The starting design is a 69-residue minibinder that lays its first and third helices against a DUF5004 domain-containing protein from Bacteroidota.

Target: MKKLIFILISAAIFFSGCKKSEEEDKYNPSTDGLIGSWLSKGDNVAELLRVYFQVDSITAVFHENNTYNVVSYSGGTPTNYNGTFVQTKPTSGTIWTIKLLQSAPTSVTSEGIFEITGKTPNFLLTYEVVQTEPNIGATPPTPEAGFGSSNGGLLAMMNVQKFVYVPK

Starting design: MALSEESVEEFAELFNEVKEAFRGEKNEEAFERVREKIIELEPRYANDEQYAQLLKVVLAILKKLLKKL

Here is the predicted structure of the unmutated complex.
């Protein structure tokens, strides 16, 4: 057996320029919105999810091609959600709107709001969405009414999810 | 496991009643109707863990909204 195969594998690893290409994260909340990677754990997980669905952490990745991947963890067990999204920058204020089209594990449409605060490298995502399809009677929050406004304020802050930004 | 179309419609009706009861002044009669509906729905969906969990969430919300009267 020749070592040439081993060298080609090493060259492939050496060729992964991810470590060498960028030390600097260029994330800009005013232009990028949700684009990037986010982590929620502990008290940052919305009370609704943490208490009633035993979710202890969430990872979320929003891609430039408008796809997303969310993984929720309950007792170390992951549940994977995938789909597409549309984010809309506000014309006034700092609260954006979002629509999500989940394709896996089942088809779900969600709508809501988010806001990103903080400074490089420490950004906080505040996020509130409800399922609008299938229609379970949920009413999305609005930028005008702000966080806690889903379902006419019924849930107060229980449906408000927080994430910290995860740099590249 | 996705919820059936029938179960989605029944949950939406229940949730709308909760929202209406929340919007009014604390109306024991409206909250009692919601609790009675939950009791009716629980056995019909006992084998649907997602639906059962949604009913538990609604009941917990009602308990938070009610003061002991």
């Amino acid at each position: 057996m020749k070592k040439l195969i081993f060298i080609l594998i090493s060259a492939a690893i050496f060729f992964s320029g991810c470590k060498k290409s960028e030390e600097e994260d260029k994330y800009n909340p005013s232009t990028d919105g949700l684009i990037g990677s986010w982590l929620s754990k502990g008290d940052n997980v919305a009370e609704l999810l943490r208490v009633y669905f035993q979710v202890d952490s969430i990872t979320a990745v929003f891609h430039e091609n408008n796809t997303y991947n969310v993984v929720s963890y309950s007792g170390g067990t992951p549940t994977n959600y995938n789909g597409t999204f549309v984010q809309t920058k506000p014309t006034s204020g700092t609260i954006w709107t979002i629509k999500l089209l989940q394709s896996a594990p089942t088809s779900v449409t969600s709508e809501g709001i988010f806001e990103i605060t903080g400074k490089t490298p420490n950004f906080l995502l505040t996020y509130e969405v409800v399922q609008t399809e299938p229609n379970i009677g949920a009413t999305p929050p609005t930028p005008e009414a702000g966080f806690g406004s889903s379902n006419g304020g019924l849930l107060a802050m229980m449906n408000v999810q927080k994430f910290v930004y995860v740099p590249k | 496991m996705a919820l059936s179309e029938e179960s989605v419609e029944e949950f939406a009706e229940l949730f709308n009643e909760v929202k209406e009861a929340f919007r009014g002044e604390k109306n024991e009669e409206a909250f009692e109707r919601v609790r009675e509906k939950i009791i009716e729905l629980e056995p019909r969906y006992a084998n649907d863990e997602q639906y059962a969990q949604l009913l538990k969430v609604v009941l917990a919300i009602l308990k938070k909204l009610l003061k002991k009267l």

Helix 1 follows the target loops around I136 and L154, with binder K19 hydrogen-bonding to target T139 and the G137 backbone. Helix 3 meets target L48, Y52 and F53. All changes below are to the binder. Every structure and every shift in binding is computed, not measured.

## Design 1

Does A2→Q + F11→W + A12→L bind more tightly or more loosely than the starting design?

Far more loosely, by prediction, with no reliable pose. F11 and A12 both rest against target I136, so enlarging them together may crowd it. A2 only grazes the target.

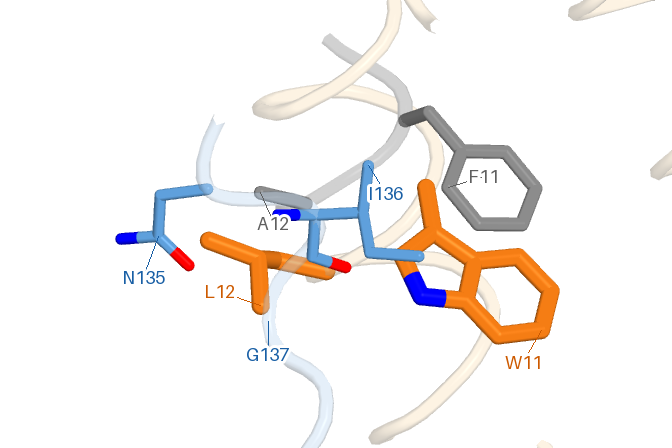
A12→L and F11→W beside target N135, I136 and G137, with old side chains gray, new ones orange and target residues blue. Each close-up shows one of several predicted models, with close polar atoms joined by dashes; some don't hold up in repeat predictions, and the text doesn't count them.

## Design 2

Which binds more strongly, A12→S + F15→S + A60→E or the starting design?

The starting design, by a wide predicted margin; the variant finds no convincing placement. Serine cannot replace the F15 ring across target G137, A138, N151 and L154, a plausible cause, though the alanines facing target I136 and Y52 also turn polar.

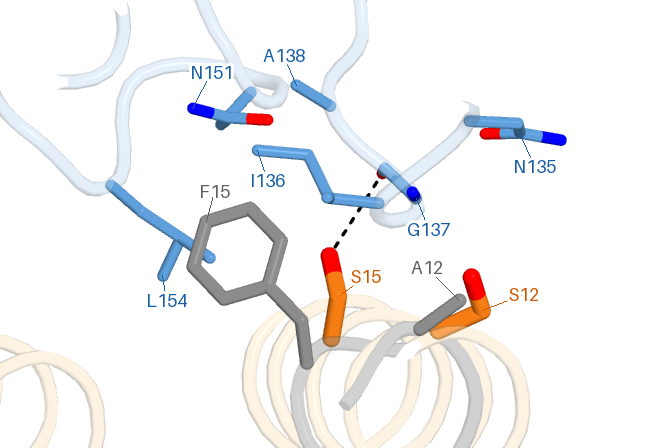
F15→S and A12→S near target I136, G137, A138 and L154.

## Design 3

Is A2→P + F22→A + A60→K a gain or a loss?

A large predicted loss, leaving the pose uncertain. Alanine removes the ring covering target G153 and L154, while lysine puts a long, charged chain beside target Y52. Either could contribute.

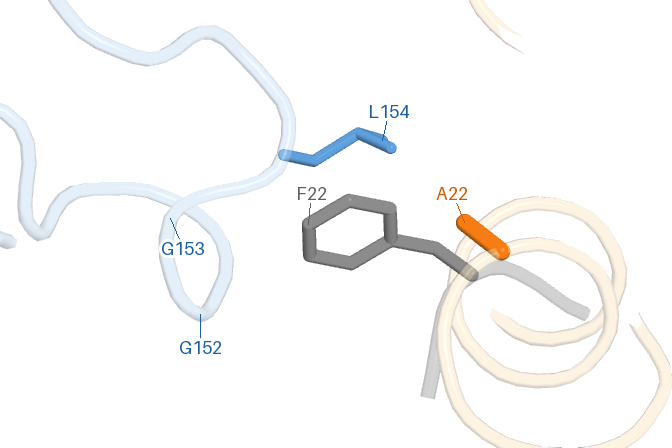
F22→A beside target G152, G153 and L154.

## Design 4

What is V8→I + N16→D + V57→A likely to do to binding?

Diminish it sharply, according to the prediction, which yields no dependable pose. V57 nestles among target L48, Y52 and F53, where alanine may leave a gap. Extra bulk near target P134 and a charge near G137 are also possible causes.

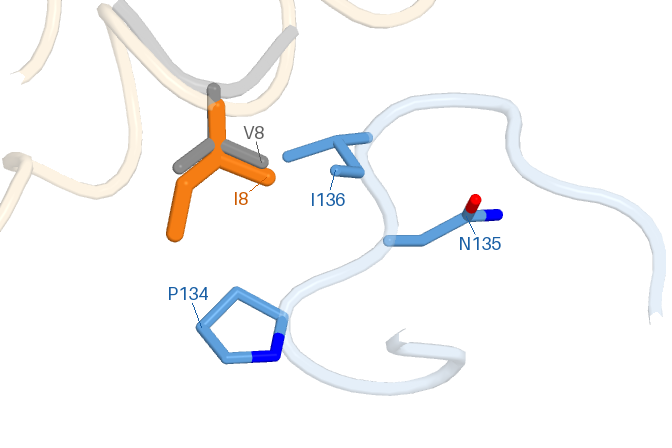
V8→I near target P134, N135 and I136, with the variant overlaid on the earlier pose.

## Design 5

How does V8→S + K19→V + P43→K alter the interaction?

It leaves predicted binding about the same. S8 only skims target P134 and N135, V19 loses lysine's hydrogen bonds, and position 43 stays off the interface. Binder A12 gains contact with target N135, but that hardly explains why the losses cost so little.

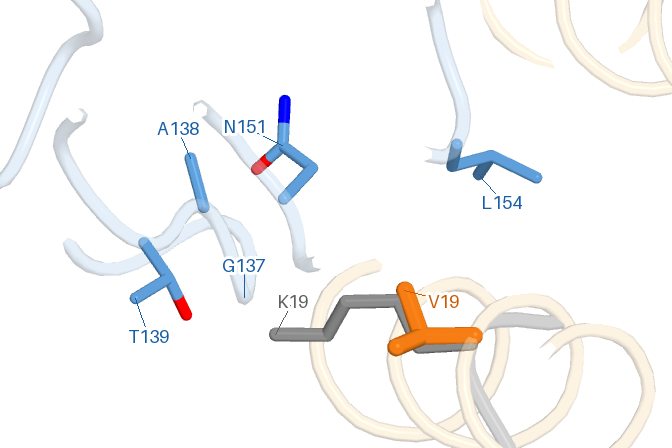
K19→V near target G137, T139 and N151.

## Design 6

Does F15→L + Q53→F bind more tightly or more loosely than the starting design?

More loosely, in the model. L15 keeps target G137 and A138 but no longer reaches N151 or L154. The new phenylalanine touches target F53 but gives up glutamine's hydrogen bond to the target Y52 backbone. The binder shifts, and its new contacts apparently fail to compensate.

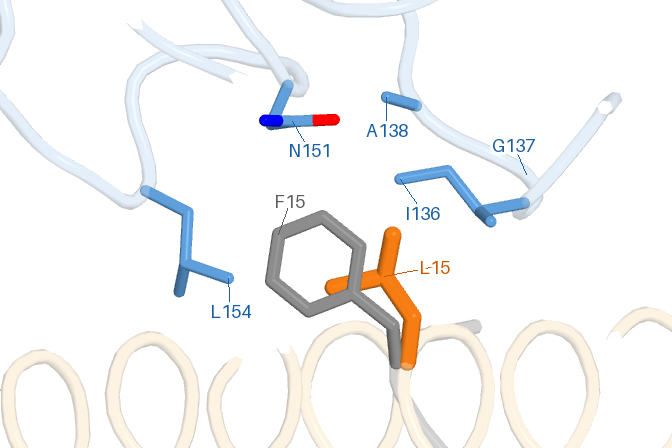
F15→L near target G137, A138, N151 and L154.

## Design 7

Which binds more strongly, V8→S + F22→Y + R23→Q or the starting design?

The variant is predicted to, and becomes the best design so far. Y22 keeps a ring over target G153 and L154, and Q23 brushes G152, where arginine had no steady contact. V8→S also appears in design 5 without a net gain, hinting that the other changes matter, though neither is isolated.

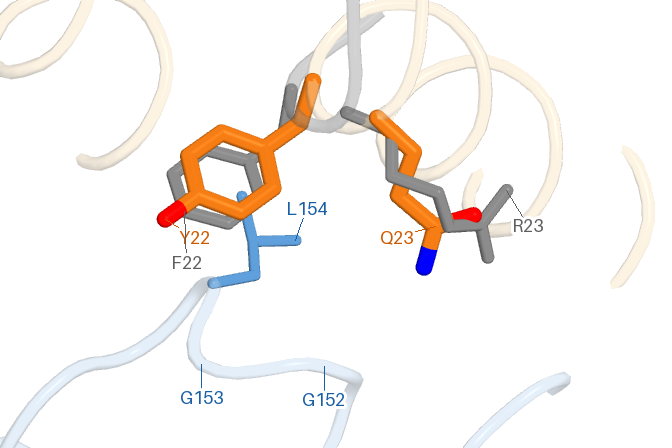
F22→Y and R23→Q beside target G152, G153 and L154.

## Design 8

Is A12→I + I61→M a gain or a loss against design 7?

A large computed loss, without a trustworthy pose. Isoleucine adds bulk against target N135 and I136, while methionine replaces a branched side chain against L154 and L155 with a longer, flexible one. This pairing cannot show which is responsible.

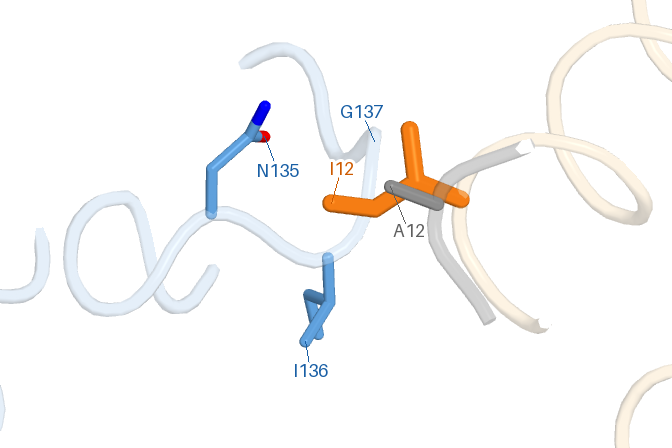
A12→I near target N135, I136 and G137, with the variant overlaid on the earlier pose.

## Design 9

What is E42→A + V58→I + I61→V likely to do?

Enhance predicted binding, so all three changes carry forward. The contacts do not explain it: V61 keeps target L154 but loses L155, and binder K64 loses its salt bridge to target E47. Positions 42 and 58 make no steady target contact, so they might act through the binder's own packing.

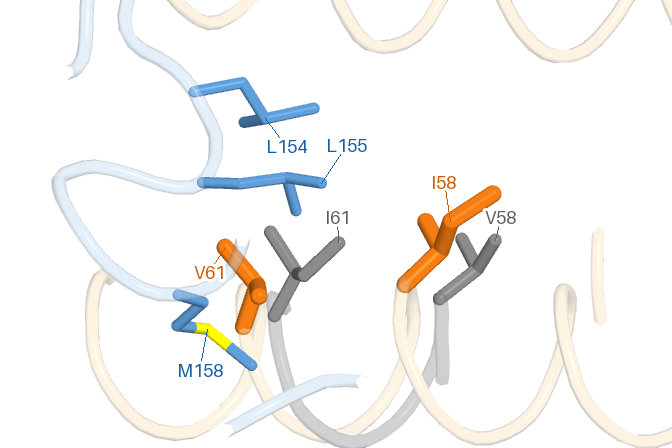
I61→V and V58→I near target L154, L155 and M158.

## Design 10

How does A12→I + A60→D alter the interaction relative to design 9?

It strengthens the modelled interaction, making this the best design so far. I12 extends alanine's contact with target N135 and I136 to G137. D60 still leans on target Y52 and now hydrogen-bonds to it. Binder Q50 also bonds to target Q131, though F15 leaves target L154.

Since isoleucine is accommodated here, design 8's loss may stem from its methionine or its different background.

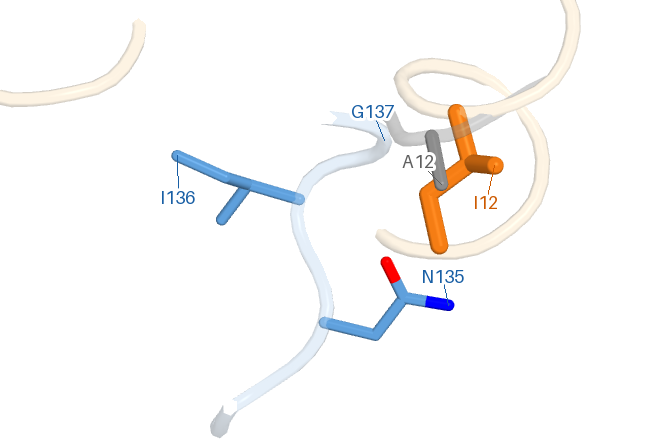
A12→I beside target N135, I136 and G137.

## Design 11

Does M1→F + V18→A bind more tightly or more loosely than design 10?

Neither; predicted binding is similar, and design 10 stays. Unlike methionine, F1 meets target F53 and makes a backbone hydrogen bond to Y81. A18 mostly withdraws from target L154, and the bond to target Q131 disappears, so gains and losses may cancel.

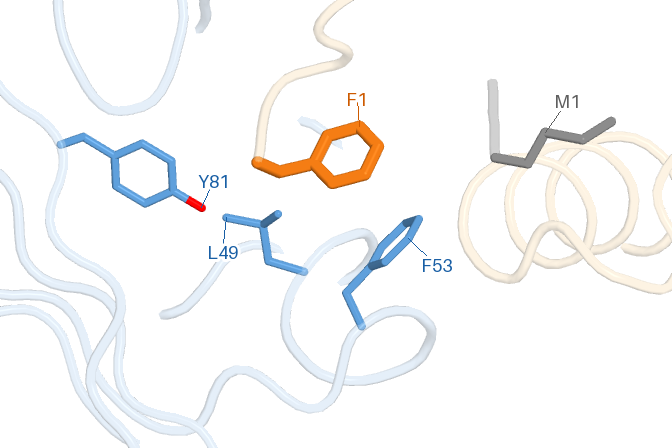
M1→F near target L49, F53 and Y81, with the old binder overlaid on the new pose.

## Design 12

Which binds more strongly, F11→R + Q53→N + D60→N or design 10?

Design 10 is predicted to be far stronger. Charged R11 abandons hydrophobic target I136, and binder I12 and Y51 lose it too as the pose shifts. Both asparagines hydrogen-bond to target Y52 but lack their predecessors' close packing, suggesting that hydrogen bonds alone are insufficient.

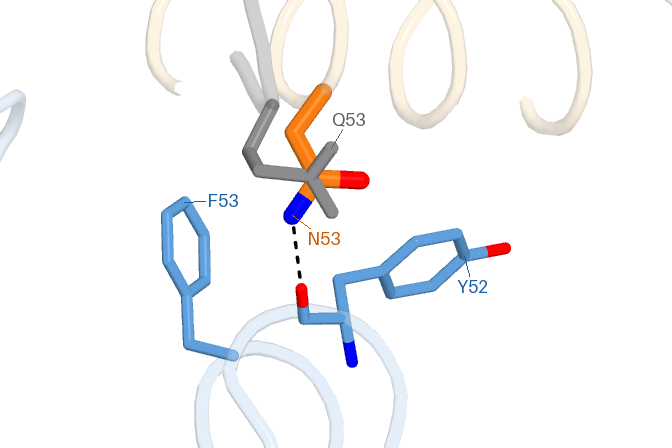
Q53→N beside target Y52 and F53.

## Design 13

Is F15→Y + V18→W a gain or a loss?

A heavy predicted loss, with no settled pose. Tyrosine adds a hydroxyl where F15 lies against target G137, A138 and N151, and tryptophan greatly enlarges the side chain facing L154. There may be too little room.

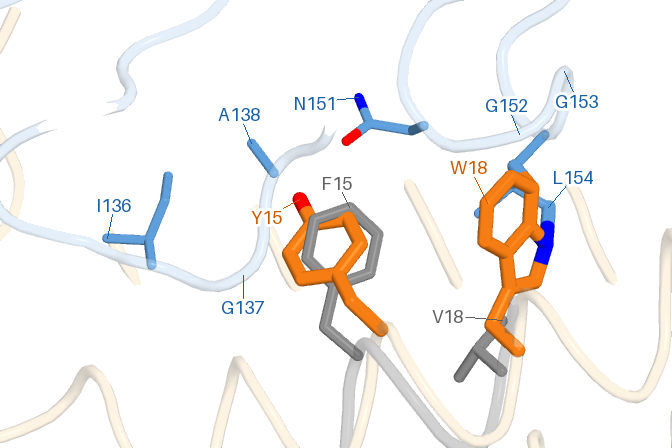
F15→Y and V18→W near target G137, A138, N151 and L154.

## Design 14

What is Y51→L + Q53→E likely to do?

Greatly diminish computed binding. L51 fails to hold target I136 as tyrosine does. E53 still touches target F53 but loses the bond to the Y52 backbone, plausibly because glutamate, unlike glutamine, cannot donate a hydrogen bond to a carbonyl.

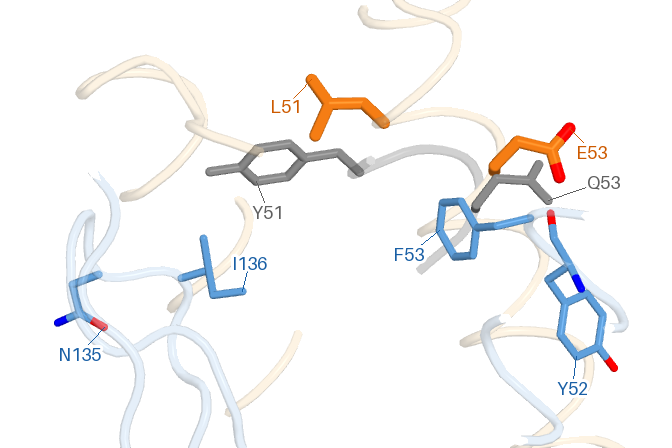
Q53→E and Y51→L near target Y52, F53 and I136.

## Design 15

How does F11→L + K19→V + A52→V alter the interaction?

It weakens it greatly in the prediction. L11 loses target I136, V19 keeps N151 but no hydrogen bonds, and binder position 52 stays clear of the target. Binder Q50 and Q53 lose their hydrogen bonds too. Design 5 tolerates K19→V, so suspicion leans toward F11→L.

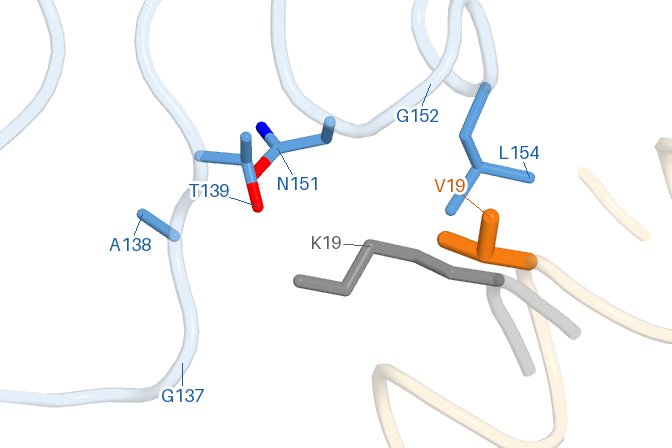
K19→V near target G137, T139 and N151.

## Design 16

Does A2→V + F11→L + I12→A bind more tightly or more loosely than design 10?

Much more loosely, as modelled. V2 merely brushes target T106. L11 scarcely reaches target I136, A12 loses G137, and binder Y51 leaves I136. Shrinking these neighbours together seems to leave that loop poorly covered.

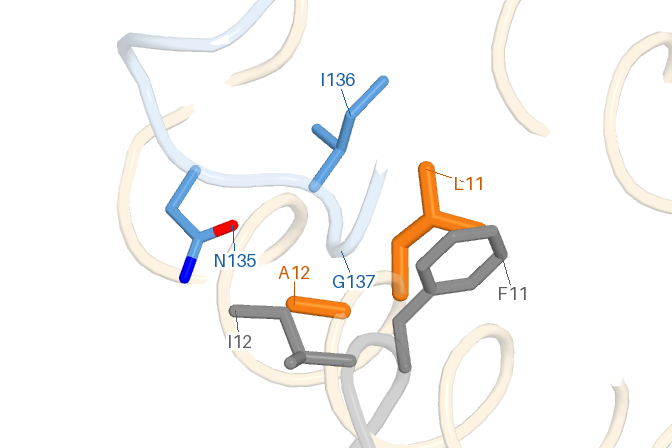
I12→A and F11→L beside target N135, I136 and G137.

## Design 17

Which binds more strongly, M1→F + F11→L + I12→A or design 10?

Design 10, by a large computed margin. F1 finds no steady contact this time, L11 again only grazes target I136, and A12 retains I136 alone. The repeated loss points to the pair shared with design 16.

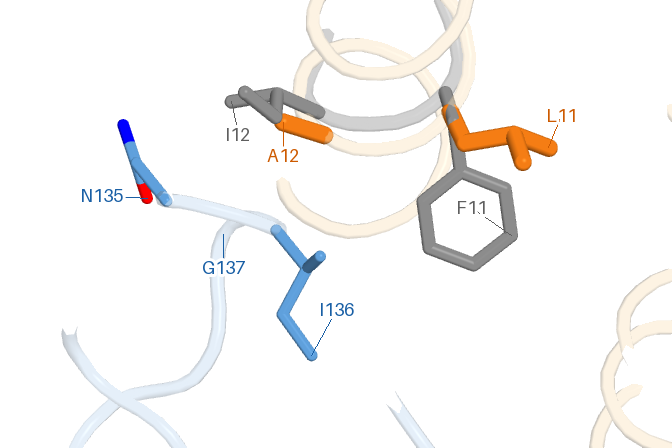
I12→A and F11→L near target N135, I136 and G137.

## Design 18

Is V18→E + K19→Y + Y22→R a gain or a loss?

A large predicted loss, with no credible pose. Charges replace the valine and ring covering target L154, probably a poor match for leucine, and the lysine that bonds to target G137 and T139 is removed.

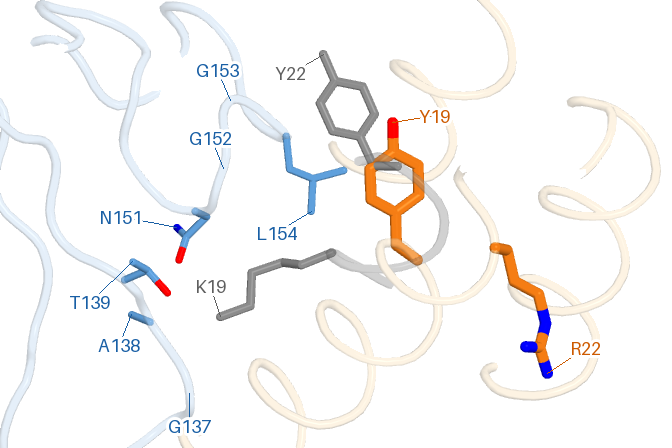
K19→Y and Y22→R near target G137, T139, G153 and L154, with the variant overlaid on the earlier pose.

## What does this target want?

Design 10 is the best overall, with a confidently modelled interface and far stronger predicted binding than the start. It carries V8→S + A12→I + F22→Y + R23→Q + E42→A + V58→I + A60→D + I61→V.

Final design: MALSEESSEEFIELFNEVKEAYQGEKNEEAFERVREKIIELAPRYANDEQYAQLLKVILDVLKKLLKKL

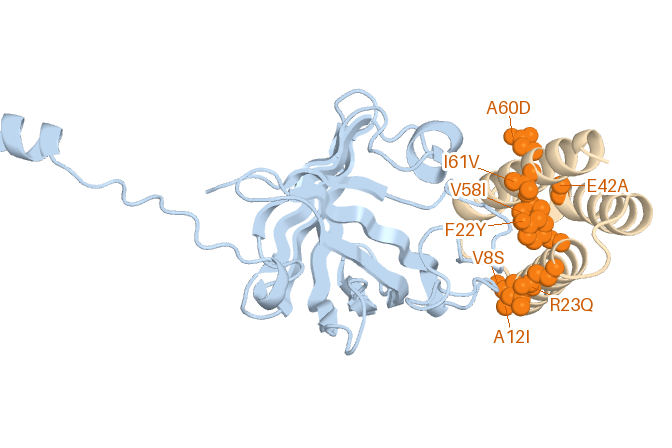
The final complex, target pale blue and binder pale orange, with side chains that differ from the start as orange spheres.

The predictions favor enclosing target I136 with binder F11, I12 and Y51, and laying F15 across target G137, A138 and N151. Around target L154, they favor compact hydrophobic side chains at binder positions 18 and 61 and a ring at 22. Around target Y52, they favor valine at binder position 57, with Q53 and D60 combining packing and hydrogen bonds. Binder K19 makes hydrogen bonds too but appears less essential, and position 8 can be small and polar.

The predictions argue against replacing F11, F15 or Q53, since every design that does so fares worse, and against large or charged side chains beside target L154. Because the changes come in groups, these preferences remain inferences.